# A nanobody against PatD

Our target is the cyanobacterial heterocyst frequency control protein PatD.

Target sequence: MLPKSHFPLLSDWLNLLVEFQKIFTSNSDDIDQIFSQWRKIQNYLQTEIMTFEENNIDISAFPQWQSWQRETHRYWKLINTELLFWKSSVSPSTKQKRKESVLQHLQGMIQLTIKNQ

Starting nanobody, numbered sequentially along the chain: QVQLVESGGGLVQAGGSLRLSCAASGRTFSRYTMAWFRQAPGKEREFVAAVSRLGFTYYADSVKGRFTISRDNAKNTVFLQMNSLKPEDTAVYYCAAVYQYPGVPGRFEVAYWGQGTQVTVSS

Predicted starting complex, target first:
Amino acid sequence: MLPKSHFPLLSDWLNLLVEFQKIFTSNSDDIDQIFSQWRKIQNYLQTEIMTFEENNIDISAFPQWQSWQRETHRYWKLINTELLFWKSSVSPSTKQKRKESVLQHLQGMIQLTIKNQ
Amino acid sequence: QVQLVESGGGLVQAGGSLRLSCAASGRTFSRYTMAWFRQAPGKEREFVAAVSRLGFTYYADSVKGRFTISRDNAKNTVFLQMNSLKPEDTAVYYCAAVYQYPGVPGRFEVAYWGQGTQVTVSS
Repeated sequence: MLPKSHFPLLSDWLNLLVEFQKIFTSNSDDIDQIFSQWRKIQNYLQTEIMTFEENNIDISAFPQWQSWQRETHRYWKLINTELLFWKSSVSPSTKQKRKESVLQHLQGMIQLTIKNQ
Repeated sequence: QVQLVESGGGLVQAGGSLRLSCAASGRTFSRYTMAWFRQAPGKEREFVAAVSRLGFTYYADSVKGRFTISRDNAKNTVFLQMNSLKPEDTAVYYCAAVYQYPGVPGRFEVAYWGQGTQVTVSS
């Protein structure tokens, strides 16, 4: 169980993910907007989540935080690869399948954060 | 520990505007979602607005479109711009630092309260 002191950090993570989901789902032709939002997510992951320090964190909660960080980072890497494949796809049917895969894994990452395990 | 001091309250005519400020002390300001609550005479304290660390905002339905919350992390200050004020906005307004529950919109647990500032809207 993650401590309440992490909730504002996690809530902003969710806000960024949901905003990306909204942008990507809208079928925007604006590739720059999609990747601008994805870059914000990458920066937050690197600067806020993966480097988060909590001097007074309960030692029993630290393995759960580390596990959540690792699993979240694995999701990010998978989605990042799928976004690049989506961007480079020429066939409309392949591009749609890659979009659906991105959205599926993004929803998984969102649920991982909501469960707050 | 965070200490919160509100200012900017006062008496204003209906339709007027006020801007509330909340000065925070302590190094932990940047780790909280910041919020405003209000308490009218004879009523329970109610949520008004919140602004996250990254600037995402949340508003009670009764103030949407009229009130704007903002924060200046460099100055450790939170603002509430109140426009188109109505007599029913009359209340003591409290600044708060809150834990914002992930994935539960509008669920905030108050960690620290301010002292409050009176806003009175005359007809």

Every structure and binding effect here is computed, not measured.

## The binder's loops along the target helix

We begin with tryptophan in place of Tyr99, which rests against the target's Lys4 and Ser5, and proline in place of Tyr101, against its Phe7. The predicted effect is that binding gets much weaker. No reliable pose emerges; added bulk or a constrained backbone may disturb CDR3.

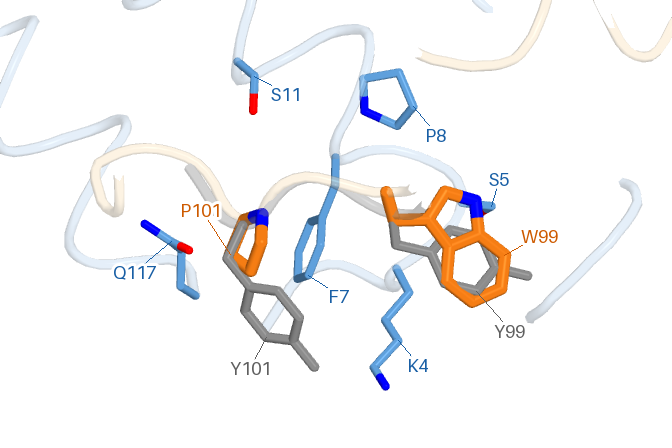
Tryptophan 99 and proline 101 near target Lys4, Ser5 and Phe7, with old side chains gray, new ones orange and target residues blue. In every panel, a dashed line is a polar contact in that particular model; the text follows the consensus of the predictions, so the two can differ.

Next, threonine replaces both Tyr32, which grazes target Pro8, and Tyr58, which hydrogen-bonds to target Asn15. This mutant is a drop, predicted to bind far worse. Its placement is uncertain, and either swap could be responsible.

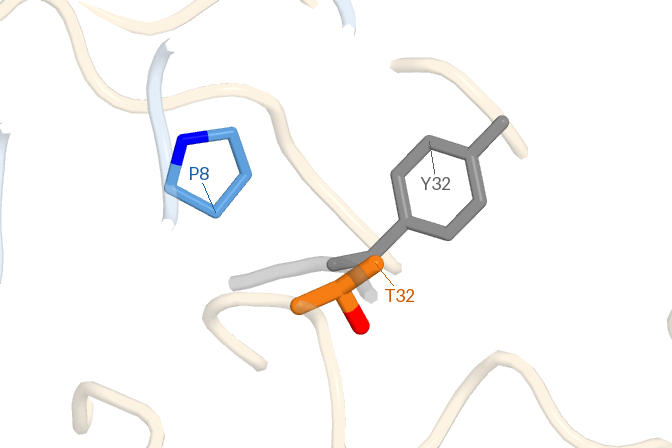
Threonine in place of Tyr32, with target Pro8.

Now take glycine in place of Tyr32, by target Pro8, and lysine in place of Pro102, against target Phe7 and Leu10. With these swaps, affinity is expected to fall sharply. There is no dependable pose, but a charge plausibly suits that greasy patch poorly.

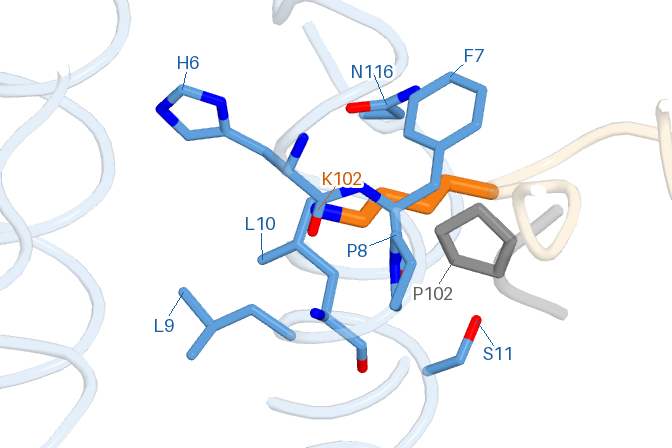
Lysine in place of Pro102, overlaid on the earlier pose near target Phe7 and Leu10.

Consider aspartate in place of Tyr58, the partner of target Asn15, and glutamate in place of Tyr101, beside target Phe7. The predicted binding verdict is strongly unfavorable. The complex is left uncertain; perhaps the acids are costly to shield from water.

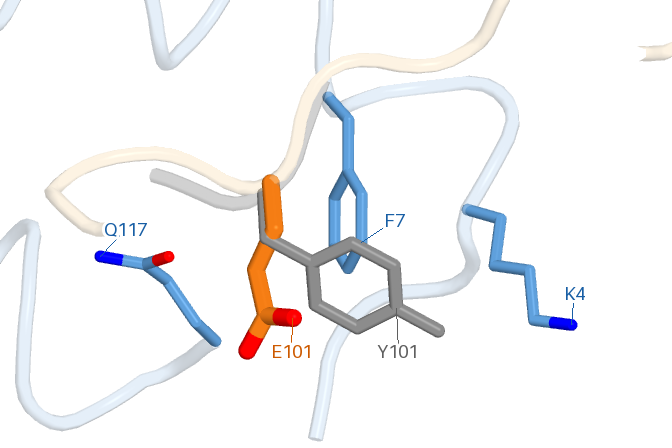
Glutamate in place of Tyr101, with target Lys4 and Phe7.

## CDR1, CDR2 and the surface around target Asp12

Serine goes in place of Tyr32, by target Pro8, and isoleucine in place of Leu54, which touches target Asp12, Leu16 and Tyr44. The predicted effect is much weaker binding. Both positions keep their contacts, so these don't explain the loss.

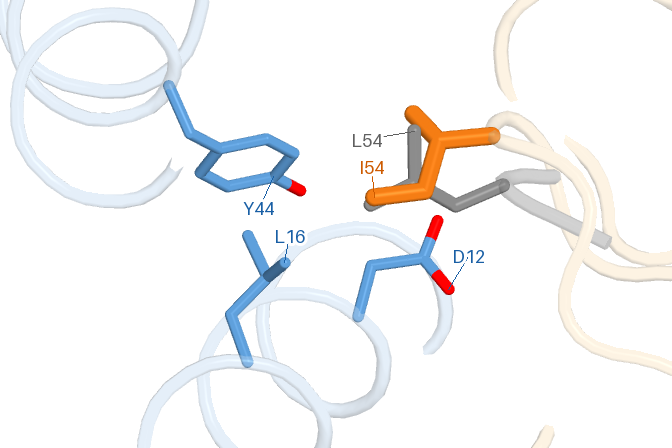
Isoleucine in place of Leu54, with target Asp12, Leu16 and Tyr44.

Then comes lysine in place of Arg31, which brushes target Pro8, Phe52 and Glu53, with phenylalanine in place of Leu54, against target Asp12, Leu16 and Tyr44. This mutant is set aside, modelled as binding far worse. No convincing pose appears; the ring may overfill leucine's space.

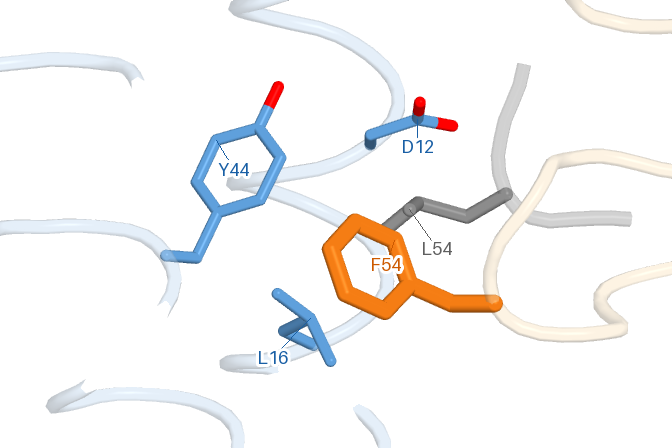
Phenylalanine in place of Leu54, with target Asp12, Leu16 and Tyr44.

Now we put valine in place of Arg53 and tyrosine in place of Val104. The arginine touches target Pro8, hydrogen-bonds to Asp12 and Tyr44, and forms a salt bridge with Glu48; Val104 has no steady contact. Affinity is predicted to rise greatly, and this becomes the working design. Val53 keeps only the backbone bond to target Asp12, while Tyr104 reaches target Gln117 and Tyr99 gains target Pro8. Improved packing may outweigh the lost salt bridge, though neither swap is tested alone.

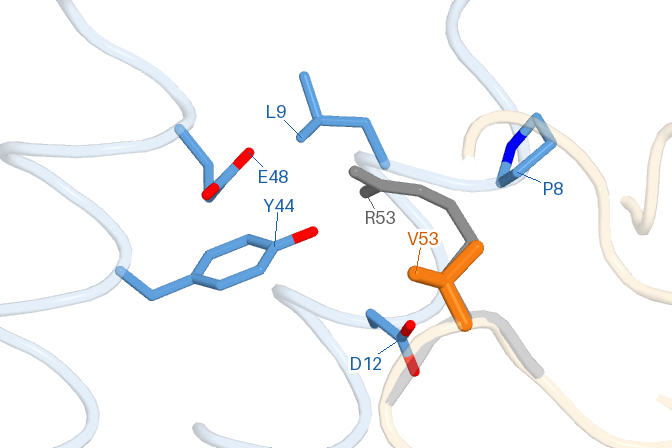
Valine in place of Arg53, with target Pro8, Asp12, Tyr44 and Glu48.

Next is phenylalanine in place of Thr33, which skims target Pro8, and valine in place of Ala111, which has no lasting contact. The predicted verdict is favorable, so both swaps join the working design. Phe33 covers target Pro8, Ser11 and Asp12, while Val111 stays clear. The binder's Gln100 and Tyr101 gain hydrogen bonds to target Ser11 and Lys4, respectively. The ring plausibly fills a gap, although Val111 could help indirectly.

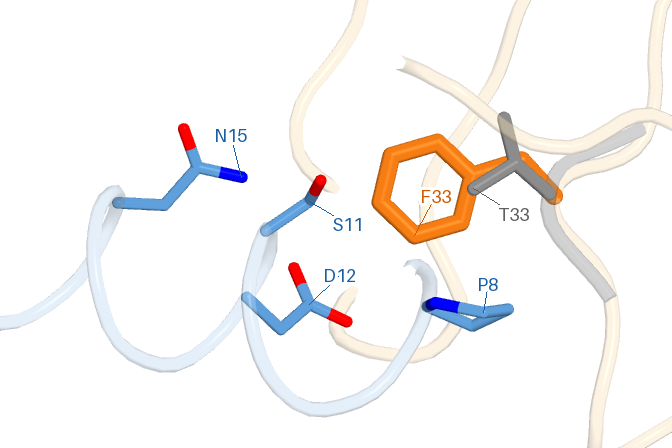
Phenylalanine in place of Thr33, with target Pro8, Ser11 and Asp12.

Try proline in place of Phe56, which lies across target Asn15, Leu16 and Glu19, and aspartate in place of Tyr101, which meets target Lys4 and Phe7. Modelled binding gets much weaker. No trustworthy pose results; losing both rings may strip away too much packing.

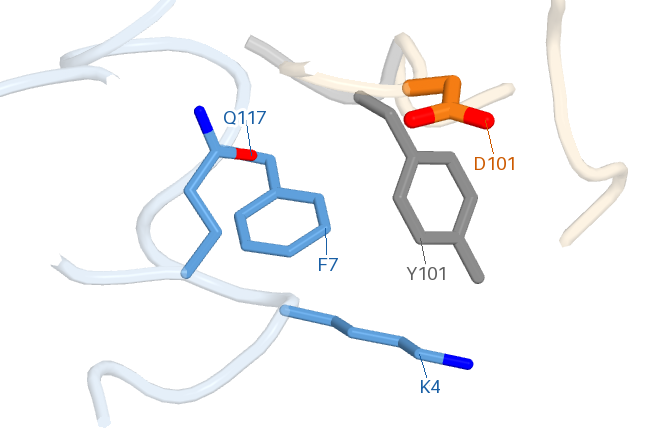
Aspartate in place of Tyr101, overlaid on the earlier pose near target Lys4 and Phe7.

Here tyrosine takes the place of Phe33, over target Pro8, Ser11 and Asp12, and valine that of Ser52, which hydrogen-bonds to target Asp12. This mutant is a drop, expected to bind far worse. The pose is unresolved, but valine has no hydroxyl to offer the aspartate, which may matter.

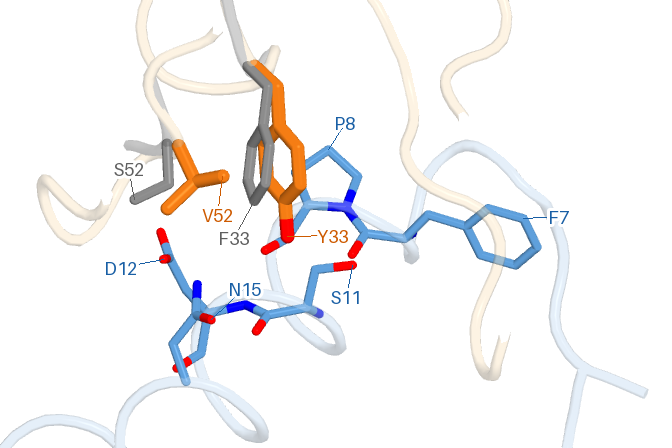
Tyrosine 33 and valine 52, overlaid on the earlier pose near target Pro8, Ser11 and Asp12.

## CDR3 and the target's two ends

Tyrosine in place of Phe33 returns, with tryptophan in place of Pro102, which touches target Phe7 and Leu10 and bonds through its backbone to Gln117. Affinity is expected to decrease steeply. Again no pose is convincing. Both Tyr33 mutants fare badly, hinting at a crowded hydroxyl, but tryptophan may also be too large.

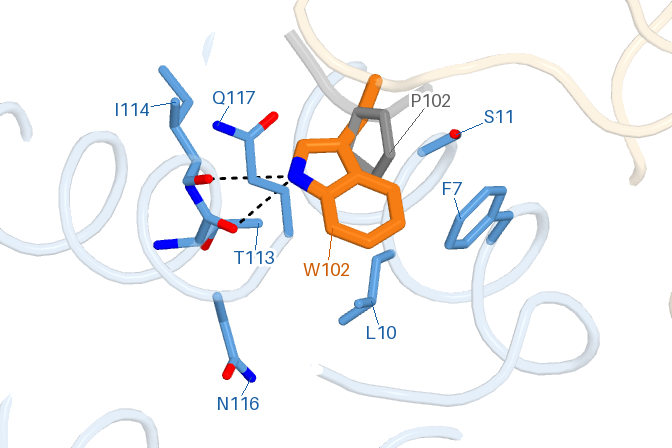
Tryptophan in place of Pro102, with target Phe7, Leu10 and Gln117.

Now glutamate goes in place of Tyr99, which spans target Lys4, Ser5, Phe7 and Pro8, and serine in place of Gly103, lightly touching target Leu14, Ile114 and Gln117. The predicted verdict is strongly unfavorable. Ser103 hydrogen-bonds to target Gln117, but Glu99 merely grazes target Lys4, and neighboring contacts loosen. The new bonds apparently cannot repay the lost aromatic surface.

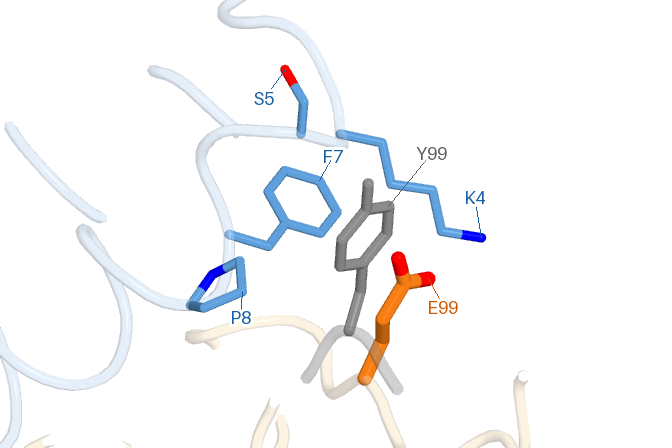
Glutamate in place of Tyr99, with target Lys4, Ser5, Phe7 and Pro8.

Take glycine in place of Tyr101, beside target Lys4 and Phe7, and tryptophan in place of Glu109, which forms a salt bridge with that lysine. The computed effect is far weaker binding. Trp109 lies against both target residues, while Gly101 makes only faint contact. Losing both polar links to the lysine may be costly, as may a floppier loop.

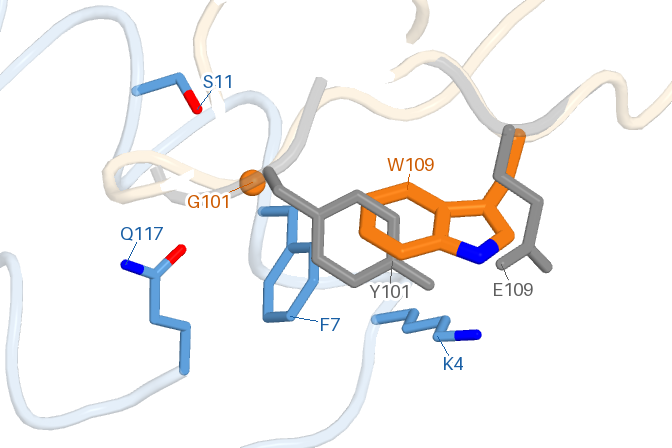
Glycine 101 and tryptophan 109, with target Lys4 and Phe7.

## Across the three binder loops

We try alanine in place of Tyr32, by target Pro8, again with isoleucine in place of Leu54, against target Asp12, Leu16 and Tyr44. This one is dropped, predicted to bind worse. Ile54 keeps its contacts, Ala32 has no steady ones, and some CDR3 contacts slip. Tyr32 may brace the loops, though isoleucine's branching could also be responsible.

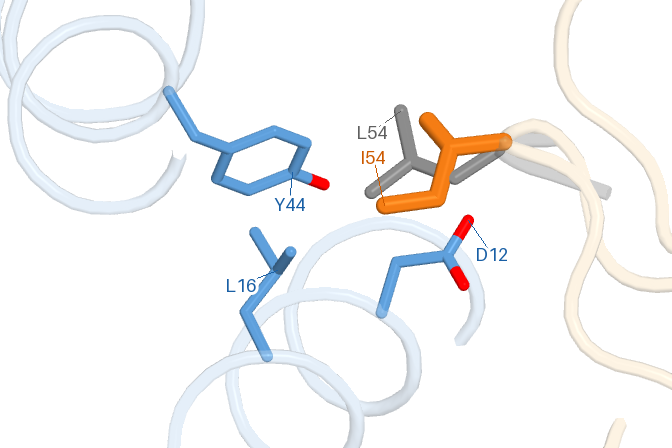
Isoleucine in place of Leu54, with target Asp12, Leu16 and Tyr44.

Next, histidine replaces Tyr58, bonded to target Asn15, and alanine replaces Pro102, against target Phe7, Leu10 and Gln117. Affinity is predicted to decrease. His58 loses contact. Ala102 trades target Phe7 for Ser11 and Leu14, while the binder's Gln100 and Tyr101 lose their side-chain hydrogen bonds. Proline may be holding the loop in shape.

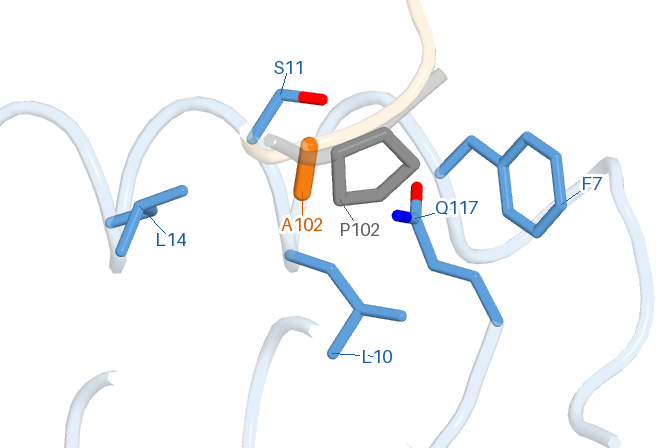
Alanine in place of Pro102, with target Phe7, Leu10, Ser11 and Leu14.

Consider threonine in place of Tyr58, at target Asn15, and valine in place of Tyr101, at target Lys4 and Phe7. The predicted verdict is roughly neutral, and the working design stays. Thr58 loses contact, and Val101 only brushes target Phe7 and Ser11. Neither tyrosine seems essential here, so earlier losses may reflect the particular replacements or their companion swaps.

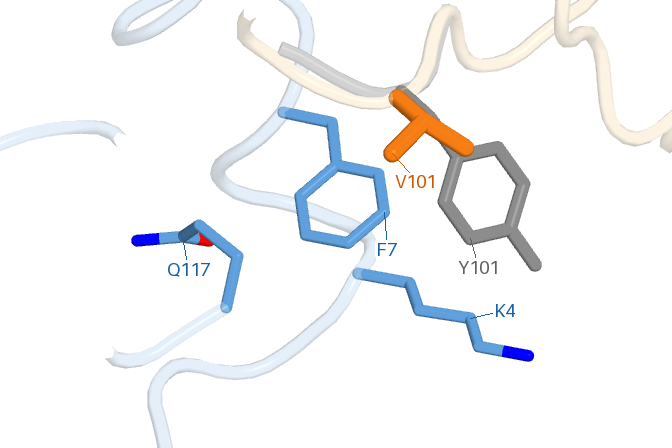
Valine in place of Tyr101, with target Lys4 and Phe7.

We put leucine in place of Phe56, across target Asn15, Leu16 and Glu19, and tryptophan in place of Gln100, whose backbone and side chain both bond to target Ser11. The expected effect is that binding gets weaker. Leu56 reaches only target Asn15, and Trp100 keeps only the backbone bond. Either loss could account for it, despite small gains elsewhere.

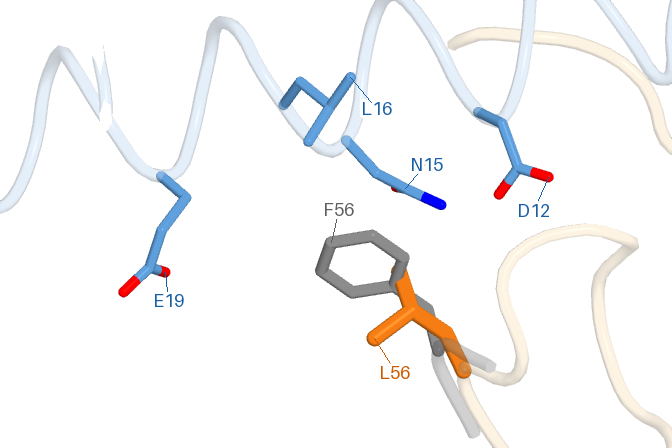
Leucine in place of Phe56, with target Asn15, Leu16 and Glu19.

## The whole interface

The best design carries Phe33, Val53, Tyr104 and Val111, and is predicted to bind far better than the start, with a confidently modelled interface.

Final nanobody: QVQLVESGGGLVQAGGSLRLSCAASGRTFSRYFMAWFRQAPGKEREFVAAVSVLGFTYYADSVKGRFTISRDNAKNTVFLQMNSLKPEDTAVYYCAAVYQYPGYPGRFEVVYWGQGTQVTVSS

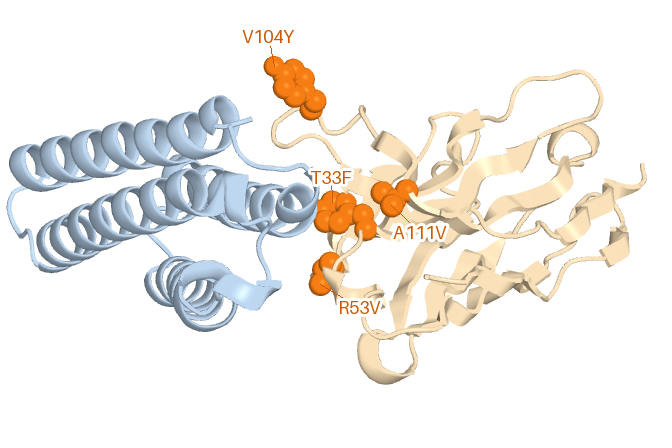
The final complex, target pale blue and binder pale orange, with changed side chains as orange spheres.

So what does PatD want? The predictions favor broad, mostly nonpolar cover along its first helix: the binder's Tyr99 over target Lys4 to Pro8, Phe33 over target Pro8 to Asp12, and Leu54 and Phe56 around target Leu16. Compact Pro102 suits target Phe7 and Leu10.

They also favor polar partners. Target Asp12 takes hydrogen bonds from the binder's Ser52 and its backbone at 53 and 54; target Ser11 pairs with Gln100, and target Lys4 with Glu109. The binder's Tyr58 and Tyr101 look more negotiable, and its Arg53 salt bridge dispensable. Val53 and Tyr104 are favored together, though Tyr104 makes no steady contact in the final model.

The predictions argue against shrinking binder residue 32 or 56, adding a hydroxyl at 33, changing leucine at 54, putting acids at 99 or 101, and introducing charge or bulk at 102. Since every swap comes paired with another, each of these preferences remains an inference.